The target was a helix-turn-helix domain-containing protein from Microbulbifer, and the binder was an antibody Fv made of a heavy chain (HC) and a light chain (LC). Every structure and every verdict on binding described here was computed, and none has been tested by experiment. Residues are numbered sequentially along each chain as shown.

Target sequence: MEKNNVEALLKQIGSNIKALRKQKGPGWTQEKLAELAGISSKHLSDIELGKYNVSVAYLCRIADALGVCYKQLLVNEPE

Starting design: VH: EVQLVESGGGLVQPGGSLRLSCAASGFTFSDYFMSWVRQAPGKGLEWVSVIMAGGGTNYADSVKGRFTISRHNSKNTLYLQMNSLRAEDTAVYYCARIDHSLDVWGQGTTVTVSS VL: DIVMTQSPSFLSASVGDRVTITCRASQGIYDFLAWYQQKPGKAPKLLIYAADKLESGVPSRFSGSGSGTEFTLTISSLQPEDFATYYCQQDASISSSTFGQGTKLEIK

The starting design sat over a target loop, G25 to W28, and over parts of the helices on either side. The heavy chain lay against the loop: F33 in CDR-H1 and I98 in CDR-H3 touched target P26, H100 in CDR-H3 touched G27, and M52 in CDR-H2 rested on Q23.

The light chain used two loops. In CDR-L1, Y30 lay against W28 and L36 and hydrogen-bonded to the backbone of A65, D31 formed a salt bridge with K32, and F32 filled a site lined by G27, W28 and K32. In CDR-L3, the backbone of A92 hydrogen-bonded to W28, while I94 paired backbone to backbone with K24 and covered K24 and G25. This was the first incumbent, the design each new one had to beat.

## Design 1: HC I98L

Benchmarked against the incumbent, the HC I98L design was predicted to rank far lower for binding, so the incumbent stayed. I98, in CDR-H3, had rested on target P26; L98 could not be placed there reliably. Leucine is as greasy as isoleucine and equal in size, differing only in where its side chain branches. Shape may therefore have mattered, but the contacts alone do not explain so large a drop.

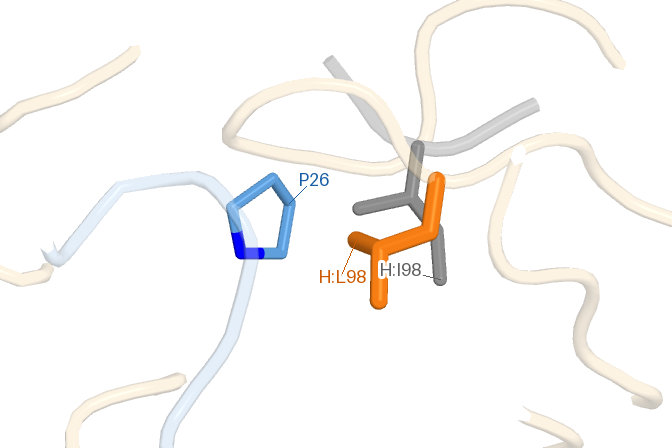
HC I98L beside target P26, with the old side chain in gray, the new one in orange and the target residue in blue. Each close-up shows one of several predicted models, with close polar atoms joined by dashes; the discussion ignores those that don't recur across predictions.

## Design 2: LC Y30F

Put simply, LC Y30F was predicted to hold the target about as well as before, and the incumbent was kept. Y30, in CDR-L1, had touched W28 and L36 and hydrogen-bonded to the backbone of A65. F30 kept both side-chain contacts but, lacking the hydroxyl, lost the hydrogen bond. That bond probably contributed little here.

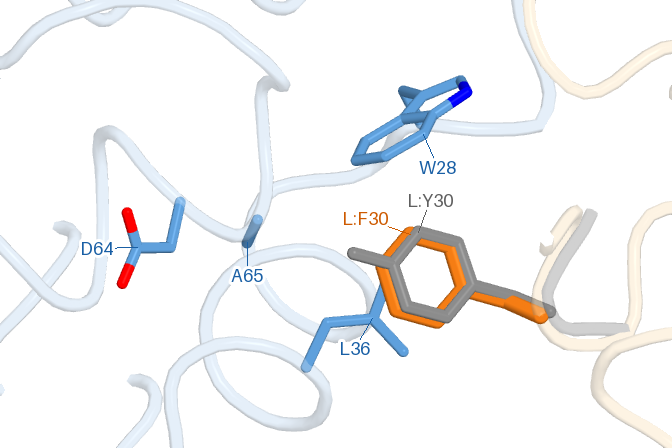
LC Y30F with target residues W28, L36, D64 and A65.

## Design 3: LC I94R

The LC I94R design was expected to bind the target far less tightly than the incumbent, which stayed in place. I94, in CDR-L3, had covered K24 and G25 and paired with K24 through the backbone. No dependable placement emerged for R94. The likely problem was charge: arginine brought a positive group to a spot beside a lysine.

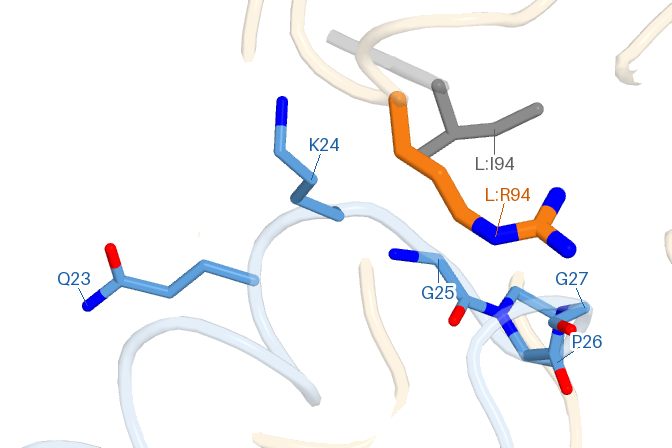
LC I94R, laid onto the earlier design's pose, with target residues Q23, K24, G25, P26 and G27.

## Design 4: LC A92S and LC I94K

When introduced together into this binder, LC A92S and LC I94K were predicted to impair binding severely, and the incumbent was unchanged. Both positions are in CDR-L3. The backbone of A92 had hydrogen-bonded to W28, and I94 had covered K24 and G25; neither replacement settled into a reliable position. K94 would again have set positive charge near K24, a plausible cause, though the pairing leaves each mutation's share unknown.

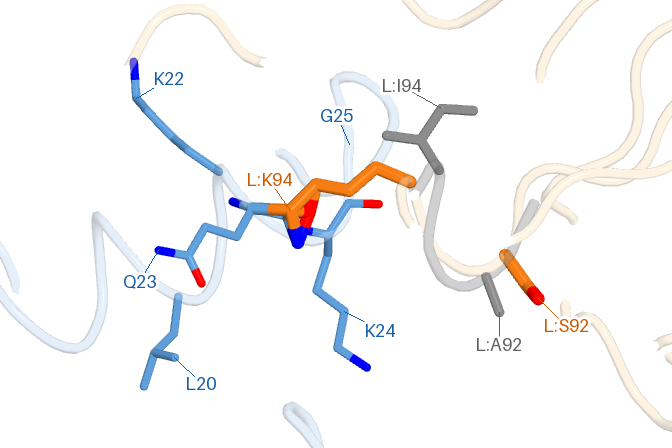
LC A92S and LC I94K with target residues L20, K22, Q23, K24 and G25.

## Design 5: LC Y30L

Benchmarked against the incumbent, the LC Y30L design was predicted to rank far lower for binding and was not carried forward. Y30 had lain against W28 and L36, but L30 had no trustworthy position there. Leucine is hydrophobic yet has no ring. Since phenylalanine had served about as well as tyrosine, the aromatic ring was probably what this site needed.

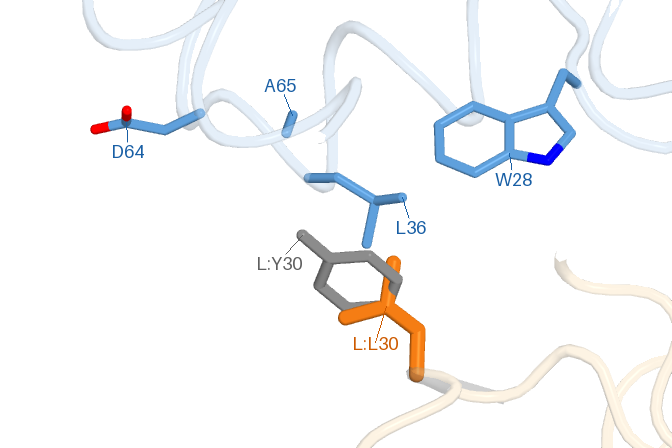
LC Y30L, laid onto the earlier design's pose, with target residues W28, L36, D64 and A65.

## Design 6: LC I94L

Put simply, LC I94L was predicted to make this binder hold the target less tightly, and the incumbent remained. The contacts of I94 with K24 and G25 could not be confirmed for L94. The drop was plain but smaller than with arginine at the same position, perhaps because leucine added no charge. Why it should fall short of isoleucine, the contacts do not say.

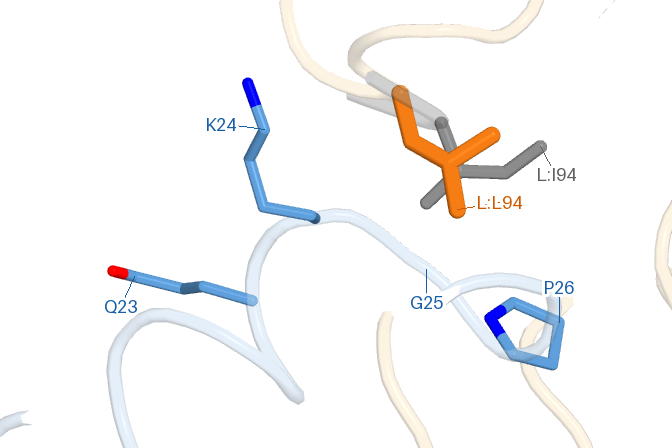
LC I94L with target residues Q23, K24, G25 and P26.

## Design 7: LC Y30I

The LC Y30I design was expected to bind the target far less tightly than the incumbent, which was retained. Isoleucine took the place of the tyrosine that had met W28 and L36, and its own position was uncertain. Like leucine, it is greasy but not aromatic, which again suggests that hydrophobicity without a ring was not enough.

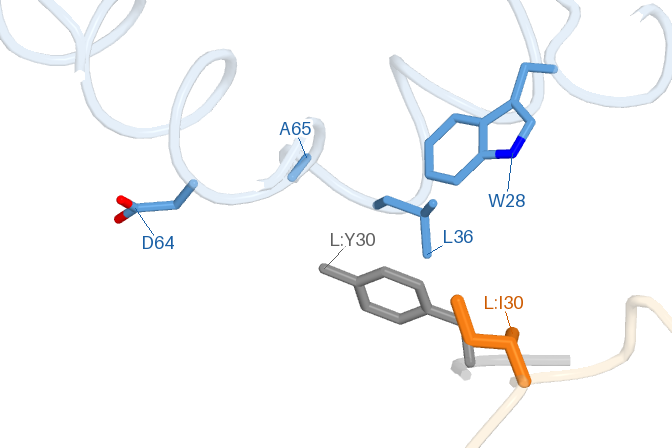
LC Y30I with target residues W28, L36, D64 and A65.

## Design 8: LC F32I and LC S93L

When introduced together into this binder, LC F32I and LC S93L were predicted to impair binding severely, so neither was kept. F32, in CDR-L1, had touched G27, W28 and K32, while S93, in CDR-L3, had only grazed K24. Neither new side chain could be placed with assurance. Losing the ring at 32 may have hurt, but this design cannot separate the two mutations.

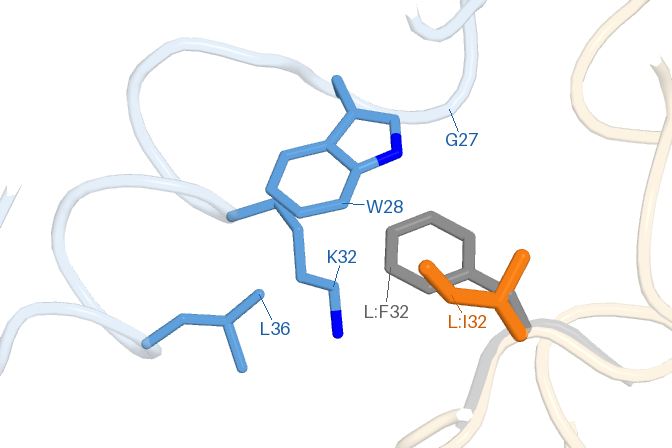
LC F32I, laid onto the earlier design's pose, with target residues G27, W28, K32 and L36.

## Design 9: LC S93D

Benchmarked against the incumbent, the LC S93D design was predicted to rank higher for binding, and it became the new incumbent. S93 had made only slight contact with K24; D93 made similarly light contact with both Q23 and K24. The likeliest benefit was a negative charge close to a positively charged lysine, although no salt bridge was modelled at this stage.

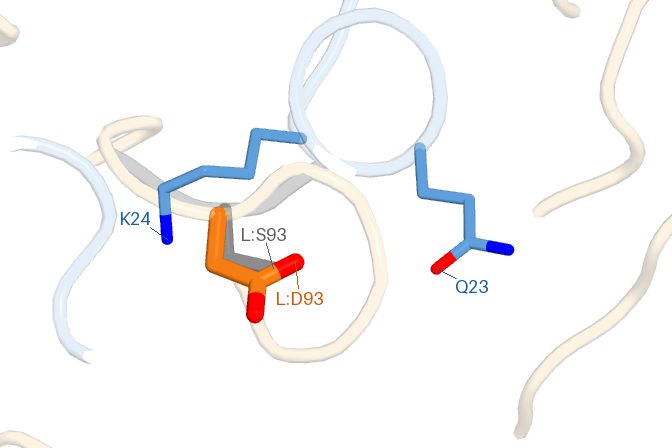
LC S93D with target residues Q23 and K24.

## Design 10: LC D31Y

Put simply, LC D31Y was predicted to make this binder hold the target far less tightly, and the S93D design stayed the incumbent. D31, in CDR-L1, had formed a salt bridge with K32. Tyrosine is neutral at ordinary pH and could not replace that charge pairing, the probable reason for the loss. The modelled position of Y31 was itself unreliable.

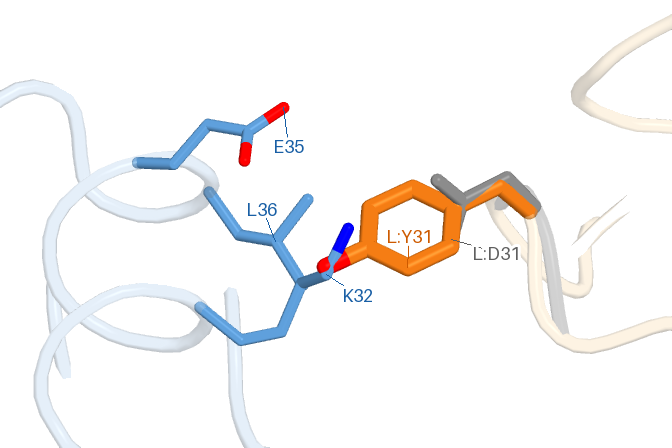
LC D31Y, laid onto the earlier design's pose, with target residues K32, E35 and L36.

## Design 11: HC H100P and LC I94Q

The design combining HC H100P with LC I94Q was expected to bind the target more tightly than the incumbent, and it took over that role. In CDR-H3, H100 had touched G27, whereas P100 touched P26. In CDR-L3, Q94 kept the backbone pairing with K24 and the contacts with K24 and G25.

Elsewhere, HC F33 gained contact with Q23, and LC D93 now formed a salt bridge with K24. LC Y30 lost its contact with W28 and its hydrogen bond to the backbone of A65. The new salt bridge may have outweighed those losses, but the gain cannot be assigned to either mutation.

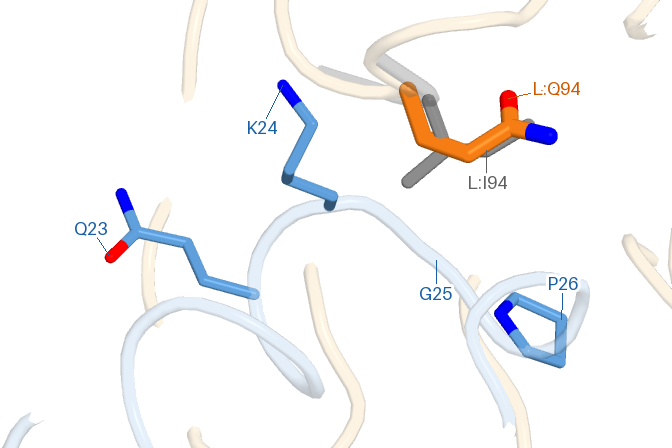
LC I94Q with target residues Q23, K24, G25 and P26.

## Design 12: LC D31Y and LC F32M

When introduced together into this binder, LC D31Y and LC F32M were predicted to impair binding severely, and the incumbent stood. D31 had its salt bridge with K32, and F32 its contacts with G27, W28 and K32; neither replacement had a dependable position. D31Y had already fared badly alone, so removing that charge probably contributed. The part played by F32M remained open.

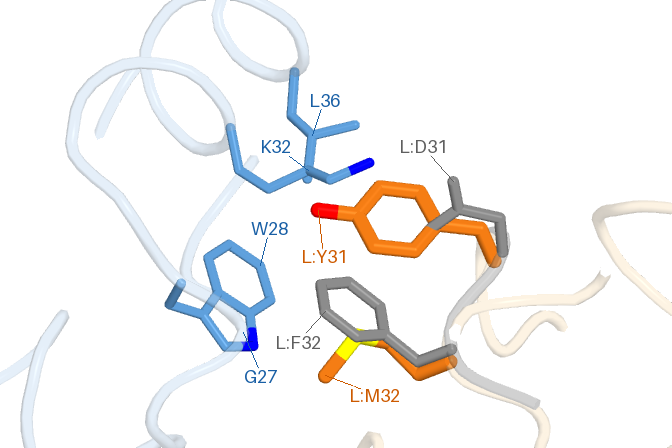
LC D31Y and LC F32M, laid onto the earlier design's pose, with target residues G27, W28, K32 and L36.

## Design 13: LC F32I

Benchmarked against the incumbent, the LC F32I design was predicted to rank far lower for binding and was dropped. Here the mutation stood alone, so the loss belonged to position 32. F32 had touched G27, W28 and K32, and I32 could not be placed securely among them. Isoleucine is hydrophobic but smaller and without a ring, which probably left the site poorly filled.

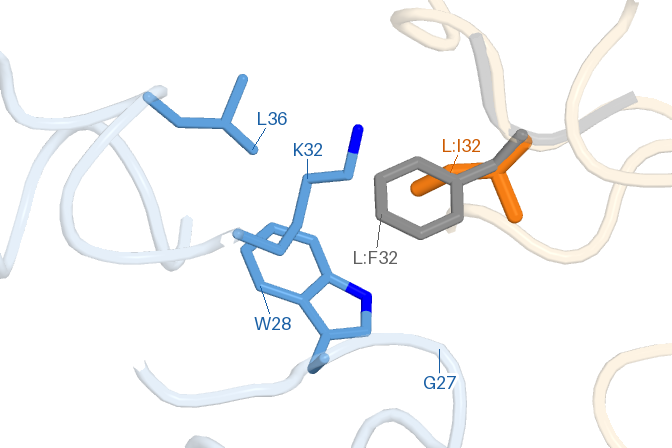
LC F32I, laid onto the earlier design's pose, with target residues G27, W28, K32 and L36.

## Design 14: LC F32E and LC Q94K

Put simply, LC F32E with LC Q94K was predicted to make this binder hold the target far less tightly, and the incumbent was kept. Neither E32 nor K94 took up a reliable position. Glutamate could in principle attract K32, but it gives up the aromatic surface that met W28, while K94 puts positive charge near K24. Either change could have done the harm.

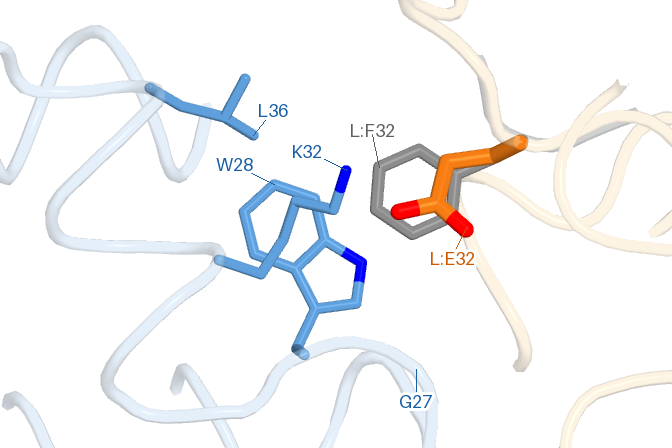
LC F32E, laid onto the earlier design's pose, with target residues G27, W28, K32 and L36.

## Design 15: HC M52K and LC D93S

The design pairing HC M52K with LC D93S was expected to bind the target far less tightly than the incumbent, which held its place. M52, in CDR-H2, had rested on Q23, and D93 had formed the salt bridge with K24. Serine carries no charge to maintain that bridge, a likely part of the loss. The effect of M52K cannot be isolated.

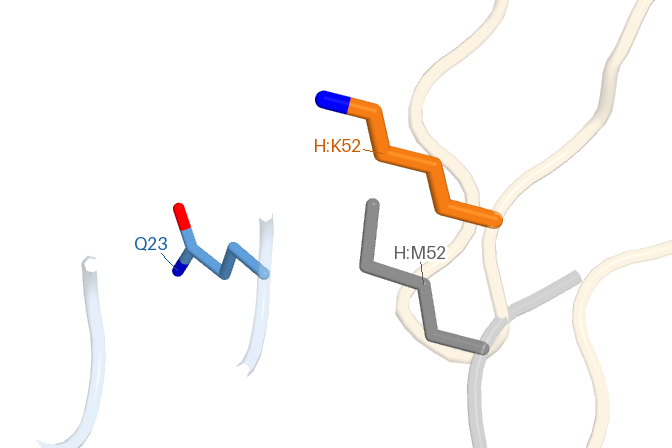
HC M52K with target residue Q23.

## Design 16: LC F32L and LC A92G

When introduced together into this binder, LC F32L and LC A92G were predicted to impair binding severely, and neither was adopted. F32 had met G27, W28 and K32, and the backbone of A92 had hydrogen-bonded to W28. Both new residues were placed without confidence. Leucine, like isoleucine, lacks the ring, which may explain much of the drop, though A92G could have added to it.

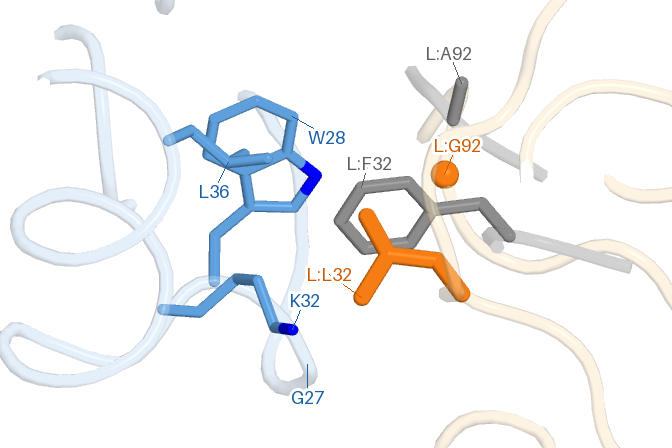
LC F32L and LC A92G with target residues G27, W28, K32 and L36.

## Design 17: LC F32M and LC D93T

Benchmarked against the incumbent, the design with LC F32M and LC D93T was predicted to rank far lower for binding, leaving the incumbent in place. F32's contacts with G27, W28 and K32 and D93's salt bridge with K24 were no longer reliably modelled. Methionine is long and greasy but not aromatic, and threonine is uncharged. Both differences may have counted.

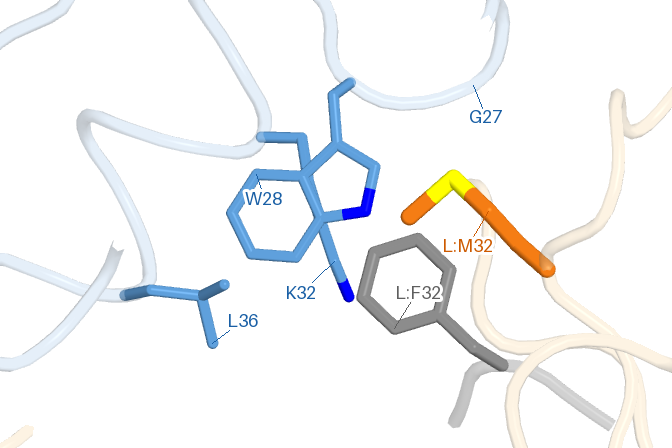
LC F32M with target residues G27, W28, K32 and L36.

## The best design and what the target wants

The best design was the one carrying LC S93D, HC H100P and LC I94Q. It was predicted to bind far better than the starting design, with moderate confidence in its modelled interface.

Final design: VH: EVQLVESGGGLVQPGGSLRLSCAASGFTFSDYFMSWVRQAPGKGLEWVSVIMAGGGTNYADSVKGRFTISRHNSKNTLYLQMNSLRAEDTAVYYCARIDPSLDVWGQGTTVTVSS VL: DIVMTQSPSFLSASVGDRVTITCRASQGIYDFLAWYQQKPGKAPKLLIYAADKLESGVPSRFSGSGSGTEFTLTISSLQPEDFATYYCQQDADQSSSTFGQGTKLEIK

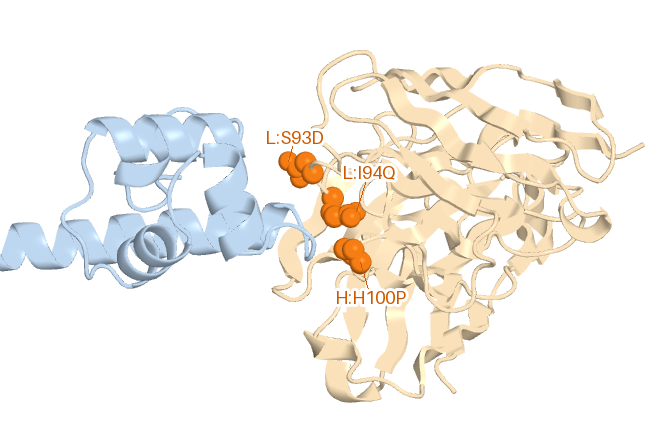
The whole final complex, with the target in pale blue, the binder in pale orange and the side chains that differ from the start as orange spheres.

The predictions favored a binder that offers aromatic rings to the target's W28 and L36 region and negative charge to its lysines. At LC 32, phenylalanine was the side chain to keep: isoleucine failed alone, and leucine, methionine and glutamate failed in company with other mutations. At LC 30, tyrosine and phenylalanine were about equal, while leucine and isoleucine were far worse, so the ring mattered more than the hydroxyl.

Acidic residues suited LC 31, opposite K32, and LC 93, near K24. Tyrosine at 31 was costly, and aspartate at 93 helped by itself. Serine and threonine at 93 later appeared in poor designs, but always beside another mutation.

LC 94 favored an uncharged side chain that preserved the pairing with K24. Isoleucine served, and glutamine was accepted in an improved design; leucine was worse, and arginine far worse. Lysine appeared only in poor pairs, but it points the same way: avoid positive charge here.

On the heavy chain, isoleucine at 98 was clearly preferred to leucine against P26. Proline at 100 arrived together with glutamine at LC 94, so its own value is unproven. F33 was never varied, and M52 and LC A92 were changed only alongside other mutations; keeping all three is the cautious choice, not a demonstrated need.